Engineer: The site on this riboflavin kinase from Betaproteobacteria mixes greasy side chains, glycine-rich loops and scattered charges. How can a minibinder cover the nonpolar surface while satisfying the polar groups it buries?

The target sequence: MTPLAMPVEGTVTFGLGEGAGFASLPWLVEQIVAKLGYVPYPGTLNLLMHGENWRLARESMAGATGVAIEPATGFCRAKCFGAELAGGLLATAVVPEVDGYPADKLELLAAVSVRDSLGLHDGDPLRLTLAVV

The starting binder: NNKYEYLYDMPFGGQPDPKQNPEAAEEFTEVLVEILEDPSLLDDPETKKKLDELFEKFPDYKEPMEELLEAIRANQ

Predicted structure:
Amino acid sequence: MTPLAMPVEGTVTFGLGEGAGFASLPWLVEQIVAKLGYVPYPGTLNLLMHGENWRLARESMAGATGVAIEPATGFCRAKCFGAELAGGLLATAVVPEVDGYPADKLELLAAVSVRDSLGLHDGDPLRLTLAVV
Amino acid sequence: NNKYEYLYDMPFGGQPDPKQNPEAAEEFTEVLVEILEDPSLLDDPETKKKLDELFEKFPDYKEPMEELLEAIRANQ
């Protein structure tokens, strides 16, 4: 099945997940390694997304299968989609499955710090291409 | 929509699920956001007391929450 390539734009913003170590939870790391093939950097890059292309991508991801991340007891399930950034940097878009998740929020997970690798600061624009399956 | 979606922007992997238990999700989200904004609260006696009371009230959350709190501590 060929993923639908969907270019989107956002602004780098502060998010609690960037420095919190949630991406280092053993049950999460095990699934990222097994299902996506890399050891995640222990933090996400957070984006405030905007524009019509994002609205379309968000609707597409909501209906798509993605790669499921099963939760710990009491926590929300999430699903993941591939993302390609500047210079060919590969990341994973992670979407928690909870009613009312902020419509403009997107978290990116990667094997490296996306912020450091691309020299990003809060307020910087970022373009990426999502692979929606 | 629920209040932690609007008031608190919970990180990937740490979002309590209000469909499973709306009261627990509200309580744990509130304390998690406080700790994420100020990790020194992990050693605060009043915060520890609050967590112990929540774990007594919602015992199924103790193990996954303690794992999460340990991950927060390890990444300071």
């Amino acid at each position: 099945m060929t993923p639908l390539a969907m270019p989107v734009e956002g602004t780098v913003t502060f998010g609690l997940g960037e420095g919190a170590g949630f991406a280092s939870l053993p049950w999460l790391v095990e699934q990222i390694v097994a299902k996506l093939g890399y050891v995640p950097y222990p933090g996400t890059l957070n984006l405030l997304m905007h524009g019509e292309n994002w609205r379309l991508a968000r609707e597409s991801m909501a209906g798509a299968t993605g790669v499921a991340i099963e939760p710990a007891t009491g926590f929300c399930r999430a699903k993941c989609f591939g993302a390609e950034l500047a210079g060919g940097l590969l990341a994973t878009a992670v979407v928690p499955e909870v009613d009312g998740y902020p419509a403009d929020k997107l978290e990116l997970l990667a094997a490296v710090s996306v912020r450091d690798s691309l020299g990003l600061h809060d307020g910087d624009p970022l373009r990426l291409t999502l692979a929606v399956v | 929509n629920n209040k932690y979606e609007y008031l608190y922007d919970m990180p990937f992997g740490g979002q309590p699920d209000p469909k499973q238990n709306p009261e627990a999700a509200e309580e744990f989200t509130e304390v998690l956001v406080e700790i994420l904004e100020d990790p020194s609260l992990l050693d605060d006696p009043e915060t520890k007391k609050k967590l112990d009371e929540l774990f007594e009230k919602f015992p199924d959350y103790k193990e996954p929450m303690e794992e999460l709190l340990e991950a927060i501590r390890a990444n300071q």

Analyst: We can compare each variant with the baseline, meaning the leading design at that point. All structures and binding effects here are computed predictions, not laboratory measurements.

Engineer: What happens with aspartate in place of the binder's Glu5 and lysine in place of Pro18?

Analyst: Predicted affinity falls sharply. Glu5, in the first helix, has no lasting target contact, and loop residue Pro18 only grazes the target's Val98. The variant cannot be placed reliably. Losing proline may loosen the loop, but either replacement could be responsible.

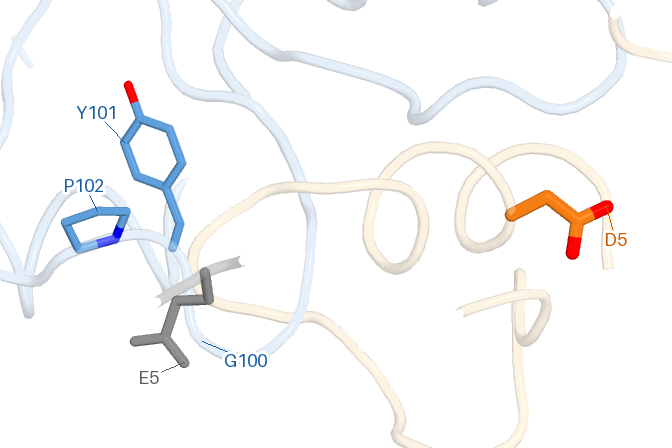
Aspartate in place of Glu5, overlaid on the earlier pose near Gly100, Tyr101 and Pro102, with the old side chain gray, the new one orange and target residues blue. Here and below, any dashes link polar atoms that lie close in one sampled model; the text counts only contacts that most of the models share.

Engineer: And leucine in place of Phe12, in the loop after the first helix?

Analyst: Predicted affinity rises greatly, making this the baseline. Phenylalanine lies against the target's Leu28, Ala78, Val94 and Leu109, with a backbone hydrogen bond to Glu107. Leucine retains only Leu28 and Val94, while the binder's Pro11 and Asn75 gain the target's Ala20. An aliphatic chain may fit this nonpolar patch more comfortably than a rigid ring.

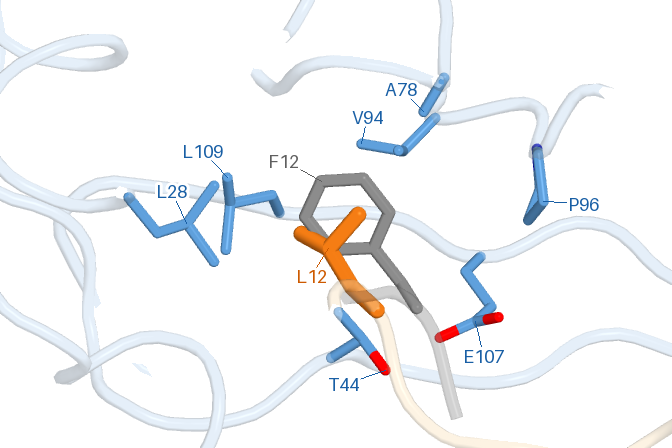
Leucine in place of Phe12, among target residues including Leu28, Ala78, Val94 and Leu109.

Engineer: Further along that loop, what about threonine in place of Asp17?

Analyst: It is strongly disfavored by the calculation. Aspartate touches the target's Phe75 and Cys76 and forms a backbone hydrogen bond with Gly74. With threonine, no dependable binding arrangement emerges. Aspartate often stabilizes turns, so it may hold the backbone in position for that bond.

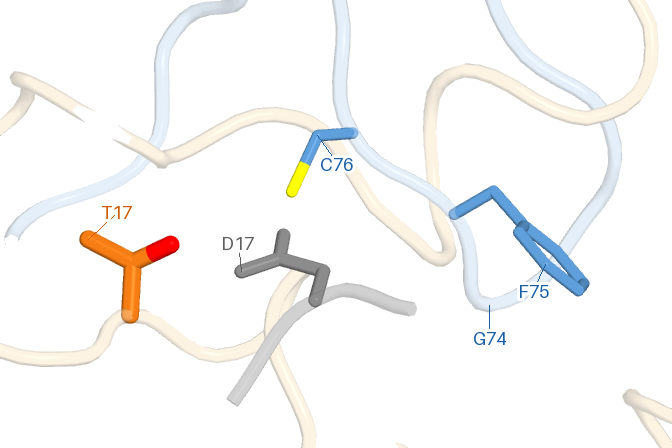
Threonine in place of Asp17, overlaid on the earlier pose beside target Gly74, Phe75 and Cys76.

Engineer: In the fifth helix, how about threonine in place of Tyr61 with tryptophan in place of Leu68?

Analyst: That variant scores far below the baseline. Tyr61 covers the target's Gly74, and Leu68 meets Phe22 and Phe75. The new pose is too uncertain to interpret. Threonine might leave a gap, or tryptophan might crowd the target's rings.

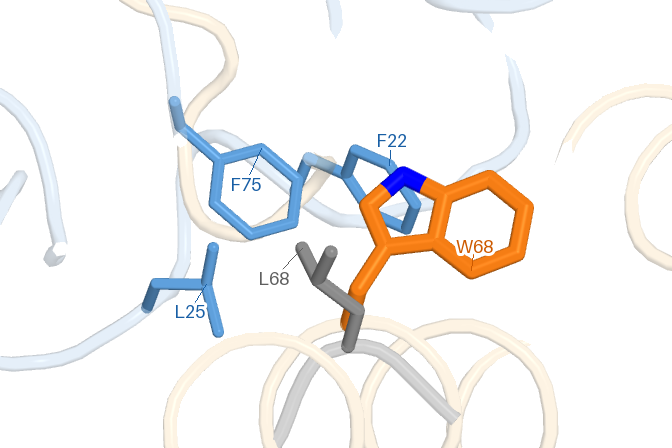
Tryptophan in place of Leu68, overlaid on the earlier pose near target Phe22, Leu25 and Phe75.

Engineer: What does serine in place of Lys3 do, near the binder's amino terminus?

Analyst: Predicted affinity decreases steeply. Neither residue holds a contact with the target. The binder's Asn75 loses the target's Ala20, but that hardly explains so large an effect.

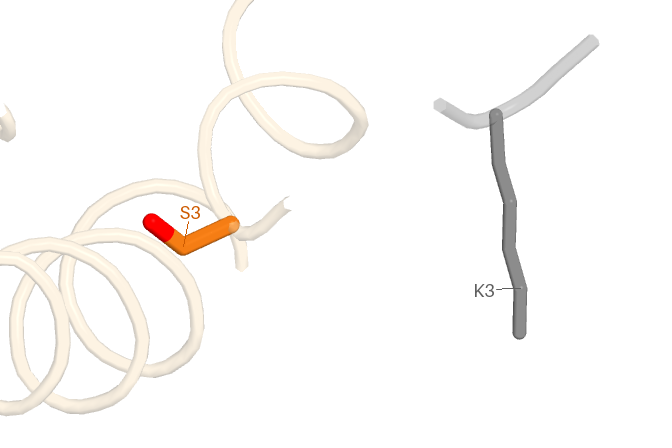
Serine in place of Lys3, with the old binder overlaid on the new pose and no target residue close enough to draw.

Engineer: And asparagine in place of Thr29, in the second helix?

Analyst: It is expected to reduce affinity greatly. Both side chains are off the interface. Elsewhere, the binder's Pro11 and Gln15 lose the target's Ala20 and Val98, while Leu36 and Asn75 regain Phe22 and Ser24. These mixed changes offer no clear cause.

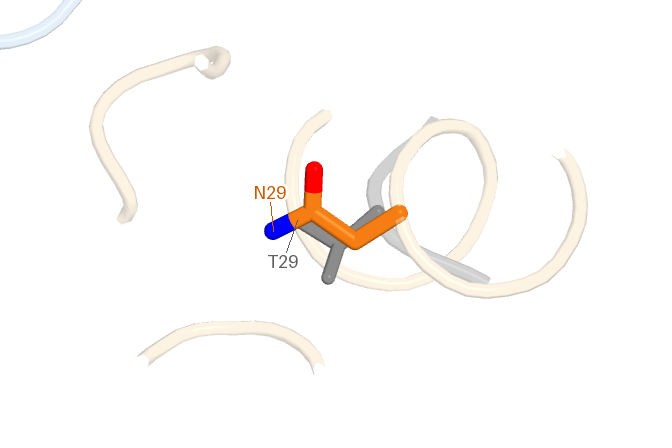
Asparagine in place of Thr29, with no target residue close enough to draw.

Engineer: Suppose we take isoleucine in place of Pro64 and methionine in place of Leu68, both in the fifth helix.

Analyst: Predicted affinity falls a long way. Isoleucine keeps proline's contact with the target's Phe75 and adds Ala72, while methionine meets Phe22 and Phe75 as leucine does. The binder's Pro11 loses the target's Ala20. With the local partners preserved, the contacts leave the decline largely unexplained.

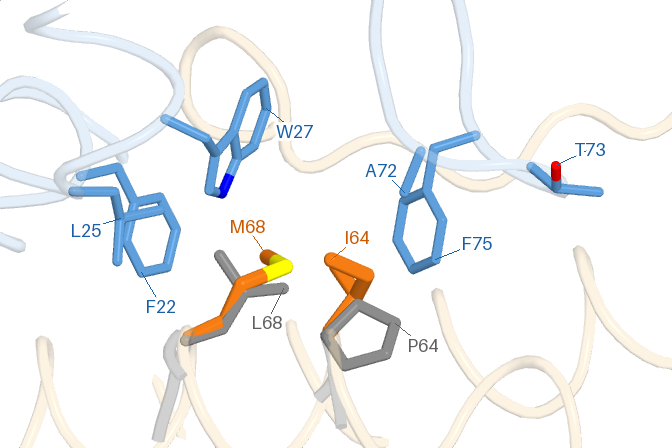
Isoleucine in place of Pro64 and methionine in place of Leu68, near target Phe22, Ala72 and Phe75.

Engineer: In the same helix, what about glutamine in place of Glu66?

Analyst: It scores below the baseline. The replacement removes a negative charge at a position that engages the target in neither design. The binder's Tyr8 gains the target's Val98 and Asp99, while Pro18 loses Val98, which does not account for the result.

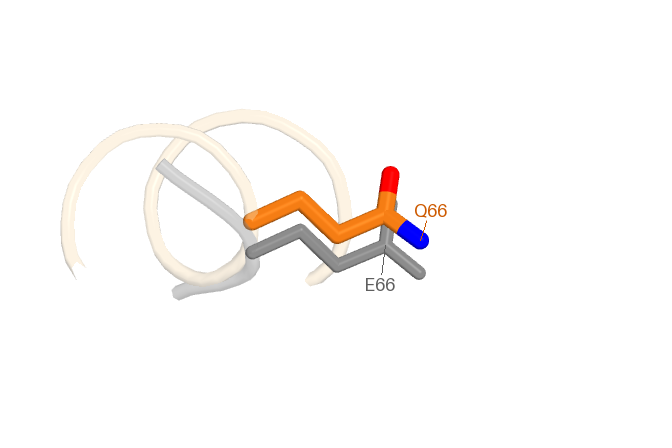
Glutamine in place of Glu66, with no target residue close enough to draw.

Engineer: How does glutamate in place of Asp17 fare in the loop?

Analyst: The calculation disfavors it heavily. Aspartate's backbone bond to the target's Gly74 and its contacts with Phe75 and Cys76 give way to an unresolved pose. Glutamate keeps the charge and threonine is similar in size, yet neither substitutes, suggesting that aspartate's particular geometry matters.

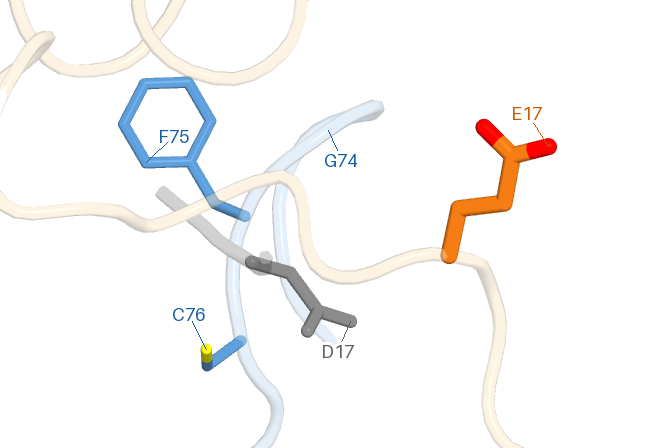
Glutamate in place of Asp17, overlaid on the earlier pose beside target Gly74, Phe75 and Cys76.

Engineer: And methionine in place of Gln15 in that loop, with isoleucine in place of Val33 in the second helix?

Analyst: Predicted affinity increases, and both enter the baseline. Glutamine touches the target's Cys76 and Val98, with a backbone bond to Cys76. Methionine instead lies against Gly74 and Phe75, which plausibly suit its nonpolar chain. Position 33 has no persistent contact either way. The binder's Tyr4 and Leu7 gain the target's Gly100, though Asp9 loses its salt bridge to Lys105. Neither replacement can take the credit alone.

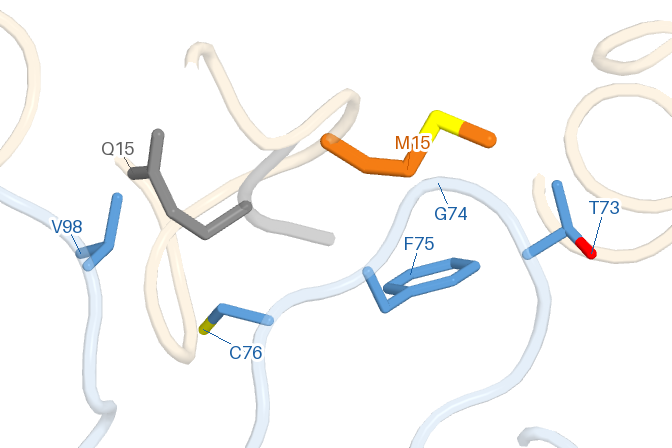
Methionine in place of Gln15, near target Gly74, Phe75, Cys76 and Val98.

Engineer: What about phenylalanine in place of Leu7, in the first helix, and tryptophan in place of Leu36, in the second?

Analyst: Together they are expected to reduce affinity substantially. Leu7 rests on the target's Gly100 and Pro102 and makes a backbone bond to Lys105, all of which phenylalanine loses. Tryptophan keeps Leu36's contacts with the target's Leu16 and Ala20 but drops Phe22. The rings may be too bulky to sit as the leucines do.

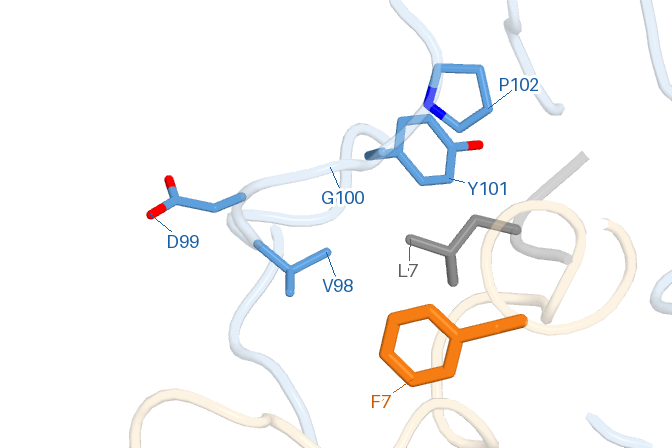
Phenylalanine in place of Leu7, near the target stretch from Val98 to Pro102.

Engineer: And proline in place of Glu34, in the second helix?

Analyst: Predicted affinity falls. Neither residue engages the target, so contacts supply no explanation. Proline lacks the backbone hydrogen that helices use for bonding and may disturb the fold.

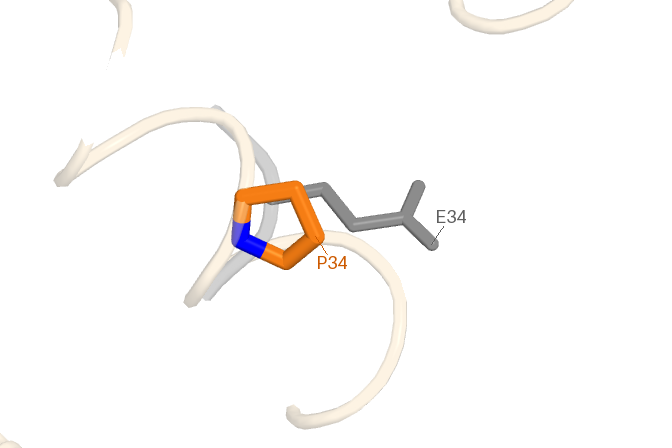
Proline in place of Glu34, with no target residue close enough to draw.

Engineer: Where the first helix meets the loop, what about serine in place of Asp9 and glycine in place of Met10?

Analyst: This pair scores well below the baseline. Asp9 makes a backbone bond with the target's Leu16, and Met10 makes one with Lys105. In the shifted pose, serine only brushes Lys105 and Glu107, and glycine Pro96 and Glu107. Although the lost bonds use the backbone, smaller residues may leave it too flexible to hold them.

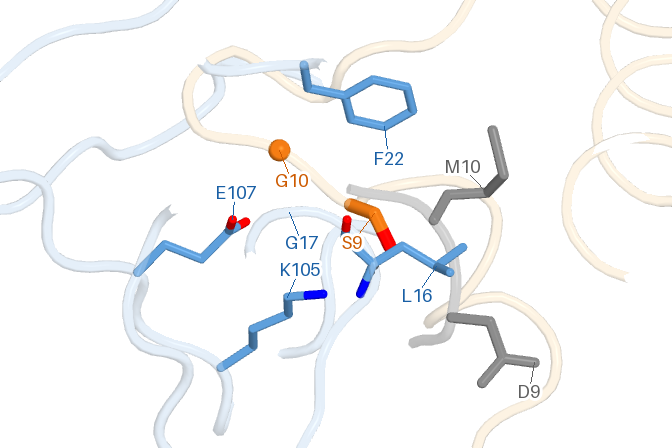
Serine in place of Asp9 and glycine in place of Met10, with the old binder overlaid on the new pose near target Leu16, Lys105 and Glu107.

Engineer: How about phenylalanine in place of Tyr8, in the first helix, with glutamine in place of Glu67, in the fifth?

Analyst: Predicted affinity decreases markedly. Tyr8 touches the target's Leu48, Pro102 and Asp104, hydrogen bonding to Asp104 and, through its backbone, to Lys105. The pose moves, and phenylalanine meets Gly100, Pro102 and Lys105 without either bond. Glutamine trades Glu67's contact with the target's Pro26 for glancing ones with Leu25 and Trp27. The missing hydroxyl is a plausible cause, though it is not isolated.

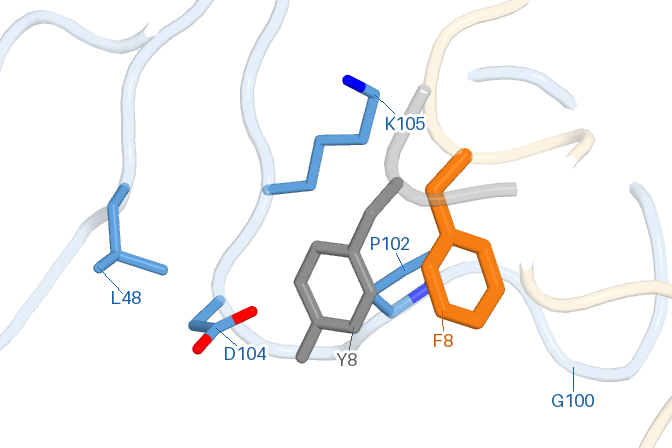
Phenylalanine in place of Tyr8, near target Leu48, Pro102, Asp104 and Lys105.

Engineer: And lysine in place of Glu53, in the fourth helix, with phenylalanine in place of Leu68, in the fifth?

Analyst: They are strongly disfavored by the calculation. The charge reversal lies outside the interface, and phenylalanine shares leucine's target partners, Phe22, Leu25 and Phe75. The binder's Lys19 stops packing against the target's Asp99. Leucine may fit best at position 68, but every alternative so far comes with a second replacement.

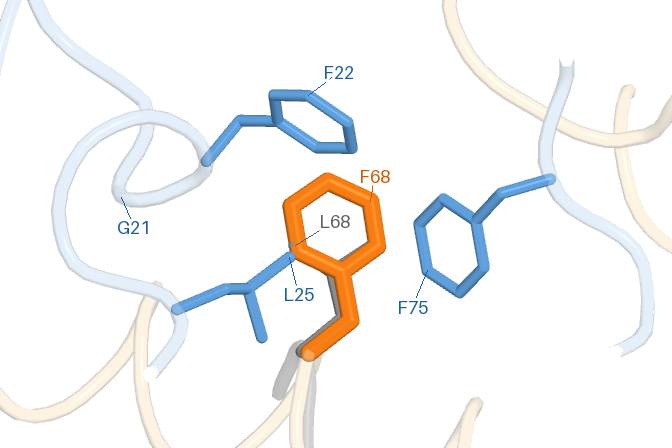
Phenylalanine in place of Leu68, beside target Gly21, Phe22, Leu25 and Phe75.

Engineer: What follows from threonine in place of Tyr8 and valine in place of Ile72, in the fifth helix?

Analyst: Predicted affinity drops steeply. The binder shifts, and threonine leaves tyrosine's site by the target's Asp104 for Gly15 through Glu18, also hydrogen bonding to Thr44, Asn46 and Glu107. Valine meets the target's Phe22, whereas Ile72 skims Ala20. The new bonds apparently do not compensate. Both Tyr8 variants move the pose, suggesting that ring and hydroxyl together anchor it.

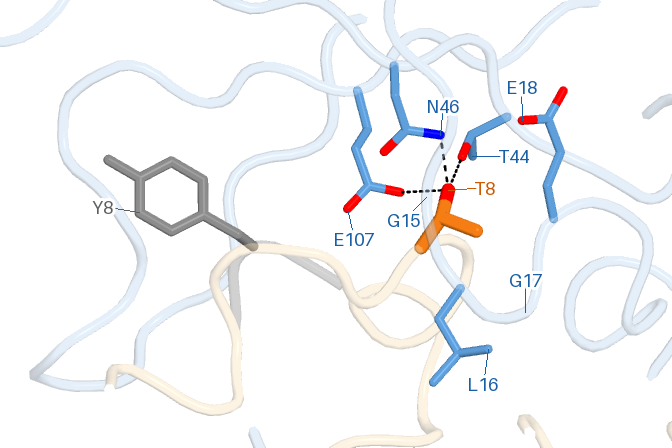
Threonine in place of Tyr8, with the old binder overlaid on the new pose near target Leu16, Thr44, Asn46 and Glu107.

Engineer: Near the end of the fifth helix, what about methionine in place of Ile72 and tyrosine in place of Asn75?

Analyst: The variant scores below the baseline. Methionine, like isoleucine, contacts the target only lightly around Ala20. Asn75 touches the target's Gly21 and hydrogen bonds to Ser24, whereas tyrosine bonds to Gly17's backbone and spreads over Ala20, Gly21 and Pro42. The binder's Asp9 loses its backbone bond to the target's Leu16, which may outweigh the added coverage.

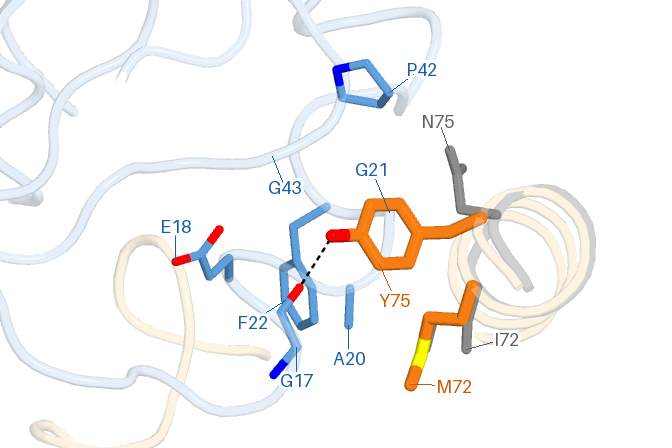
Methionine in place of Ile72 and tyrosine in place of Asn75, near target Gly17, Ala20, Gly21 and Pro42.

Engineer: And methionine in place of Leu12 in the loop, with lysine in place of Arg73 in the fifth helix?

Analyst: These are expected to enhance affinity, and both join the baseline. Leu12 by now touches the target's Thr44, Val94 and Glu107. Methionine keeps the backbone bond to Glu107 but settles against Phe22, Ala23 and Leu28, and the binder's Met10 also gains Phe22. Position 73 stays clear of the target. A flexible nonpolar chain may follow this surface better, although lysine could contribute.

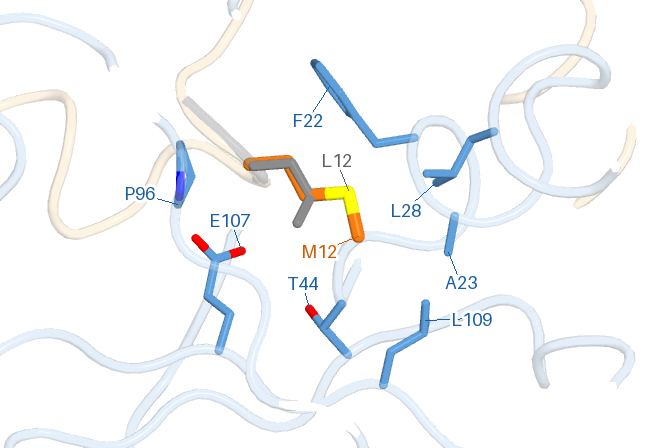
Methionine in place of Leu12, among target residues including Phe22, Ala23, Leu28 and Glu107.

Engineer: Next door in the loop, what about alanine in place of Gly13?

Analyst: Predicted affinity falls sharply. Glycine lies lightly against the target's Cys76, Pro96, Val98, Tyr101 and Glu107, while alanine meets Phe22. The binder's Met12 and Met15 gain contacts, but Tyr4 loses the target's Asp99 and Gly100, and Leu7 loses Val98. The loop may need glycine's small size or backbone freedom.

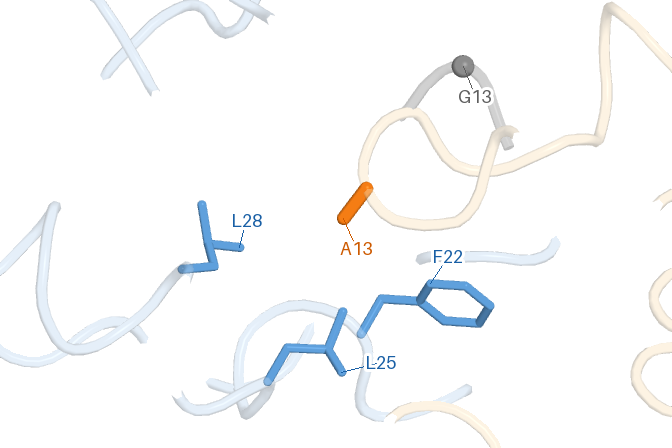
Alanine in place of Gly13, with the old binder overlaid on the new pose near target Phe22, Leu25 and Leu28.

Engineer: Which design comes out ahead overall?

Analyst: The one carrying Met12, Met15, Ile33 and Lys73. It scores far above the start, and its interface is modelled with confidence.

Its sequence: NNKYEYLYDMPMGGMPDPKQNPEAAEEFTEVLIEILEDPSLLDDPETKKKLDELFEKFPDYKEPMEELLEAIKANQ

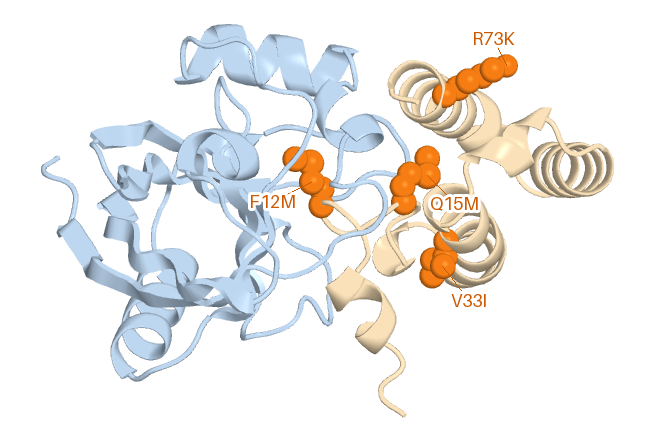
The final complex, with the target pale blue, the binder pale orange and side chains that differ from the start as orange spheres.

Engineer: So what does this target want from a binder?

Analyst: The predictions favor a first helix and loop that hydrogen bond through their backbone: Leu7, Tyr8 and Met10 to the target's Lys105, Asp9 to Leu16, Met12 to Glu107, and Asp17 to Gly74. Tyr8 adds a bond to the target's Asp104, Lys19 a salt bridge to Asp99, Gln20 bonds to the backbone of Gly74 and Phe75, and Asn75 a bond to Ser24.

For packing, they favor flexible nonpolar chains at binder positions 12 and 15, against the target's Phe22, Leu28 and Phe75, with leucines retained at 7, 36 and 68. Glycine at 13 and aspartate at 17 have the most direct support for staying unchanged. They disfavor proline at 34 and, on evidence from paired replacements, aromatic rings at those leucines, smaller residues at 9 and 10, and loss of Tyr8. Extra contacts alone do not ensure higher predicted affinity, and even positions away from the interface can lower it.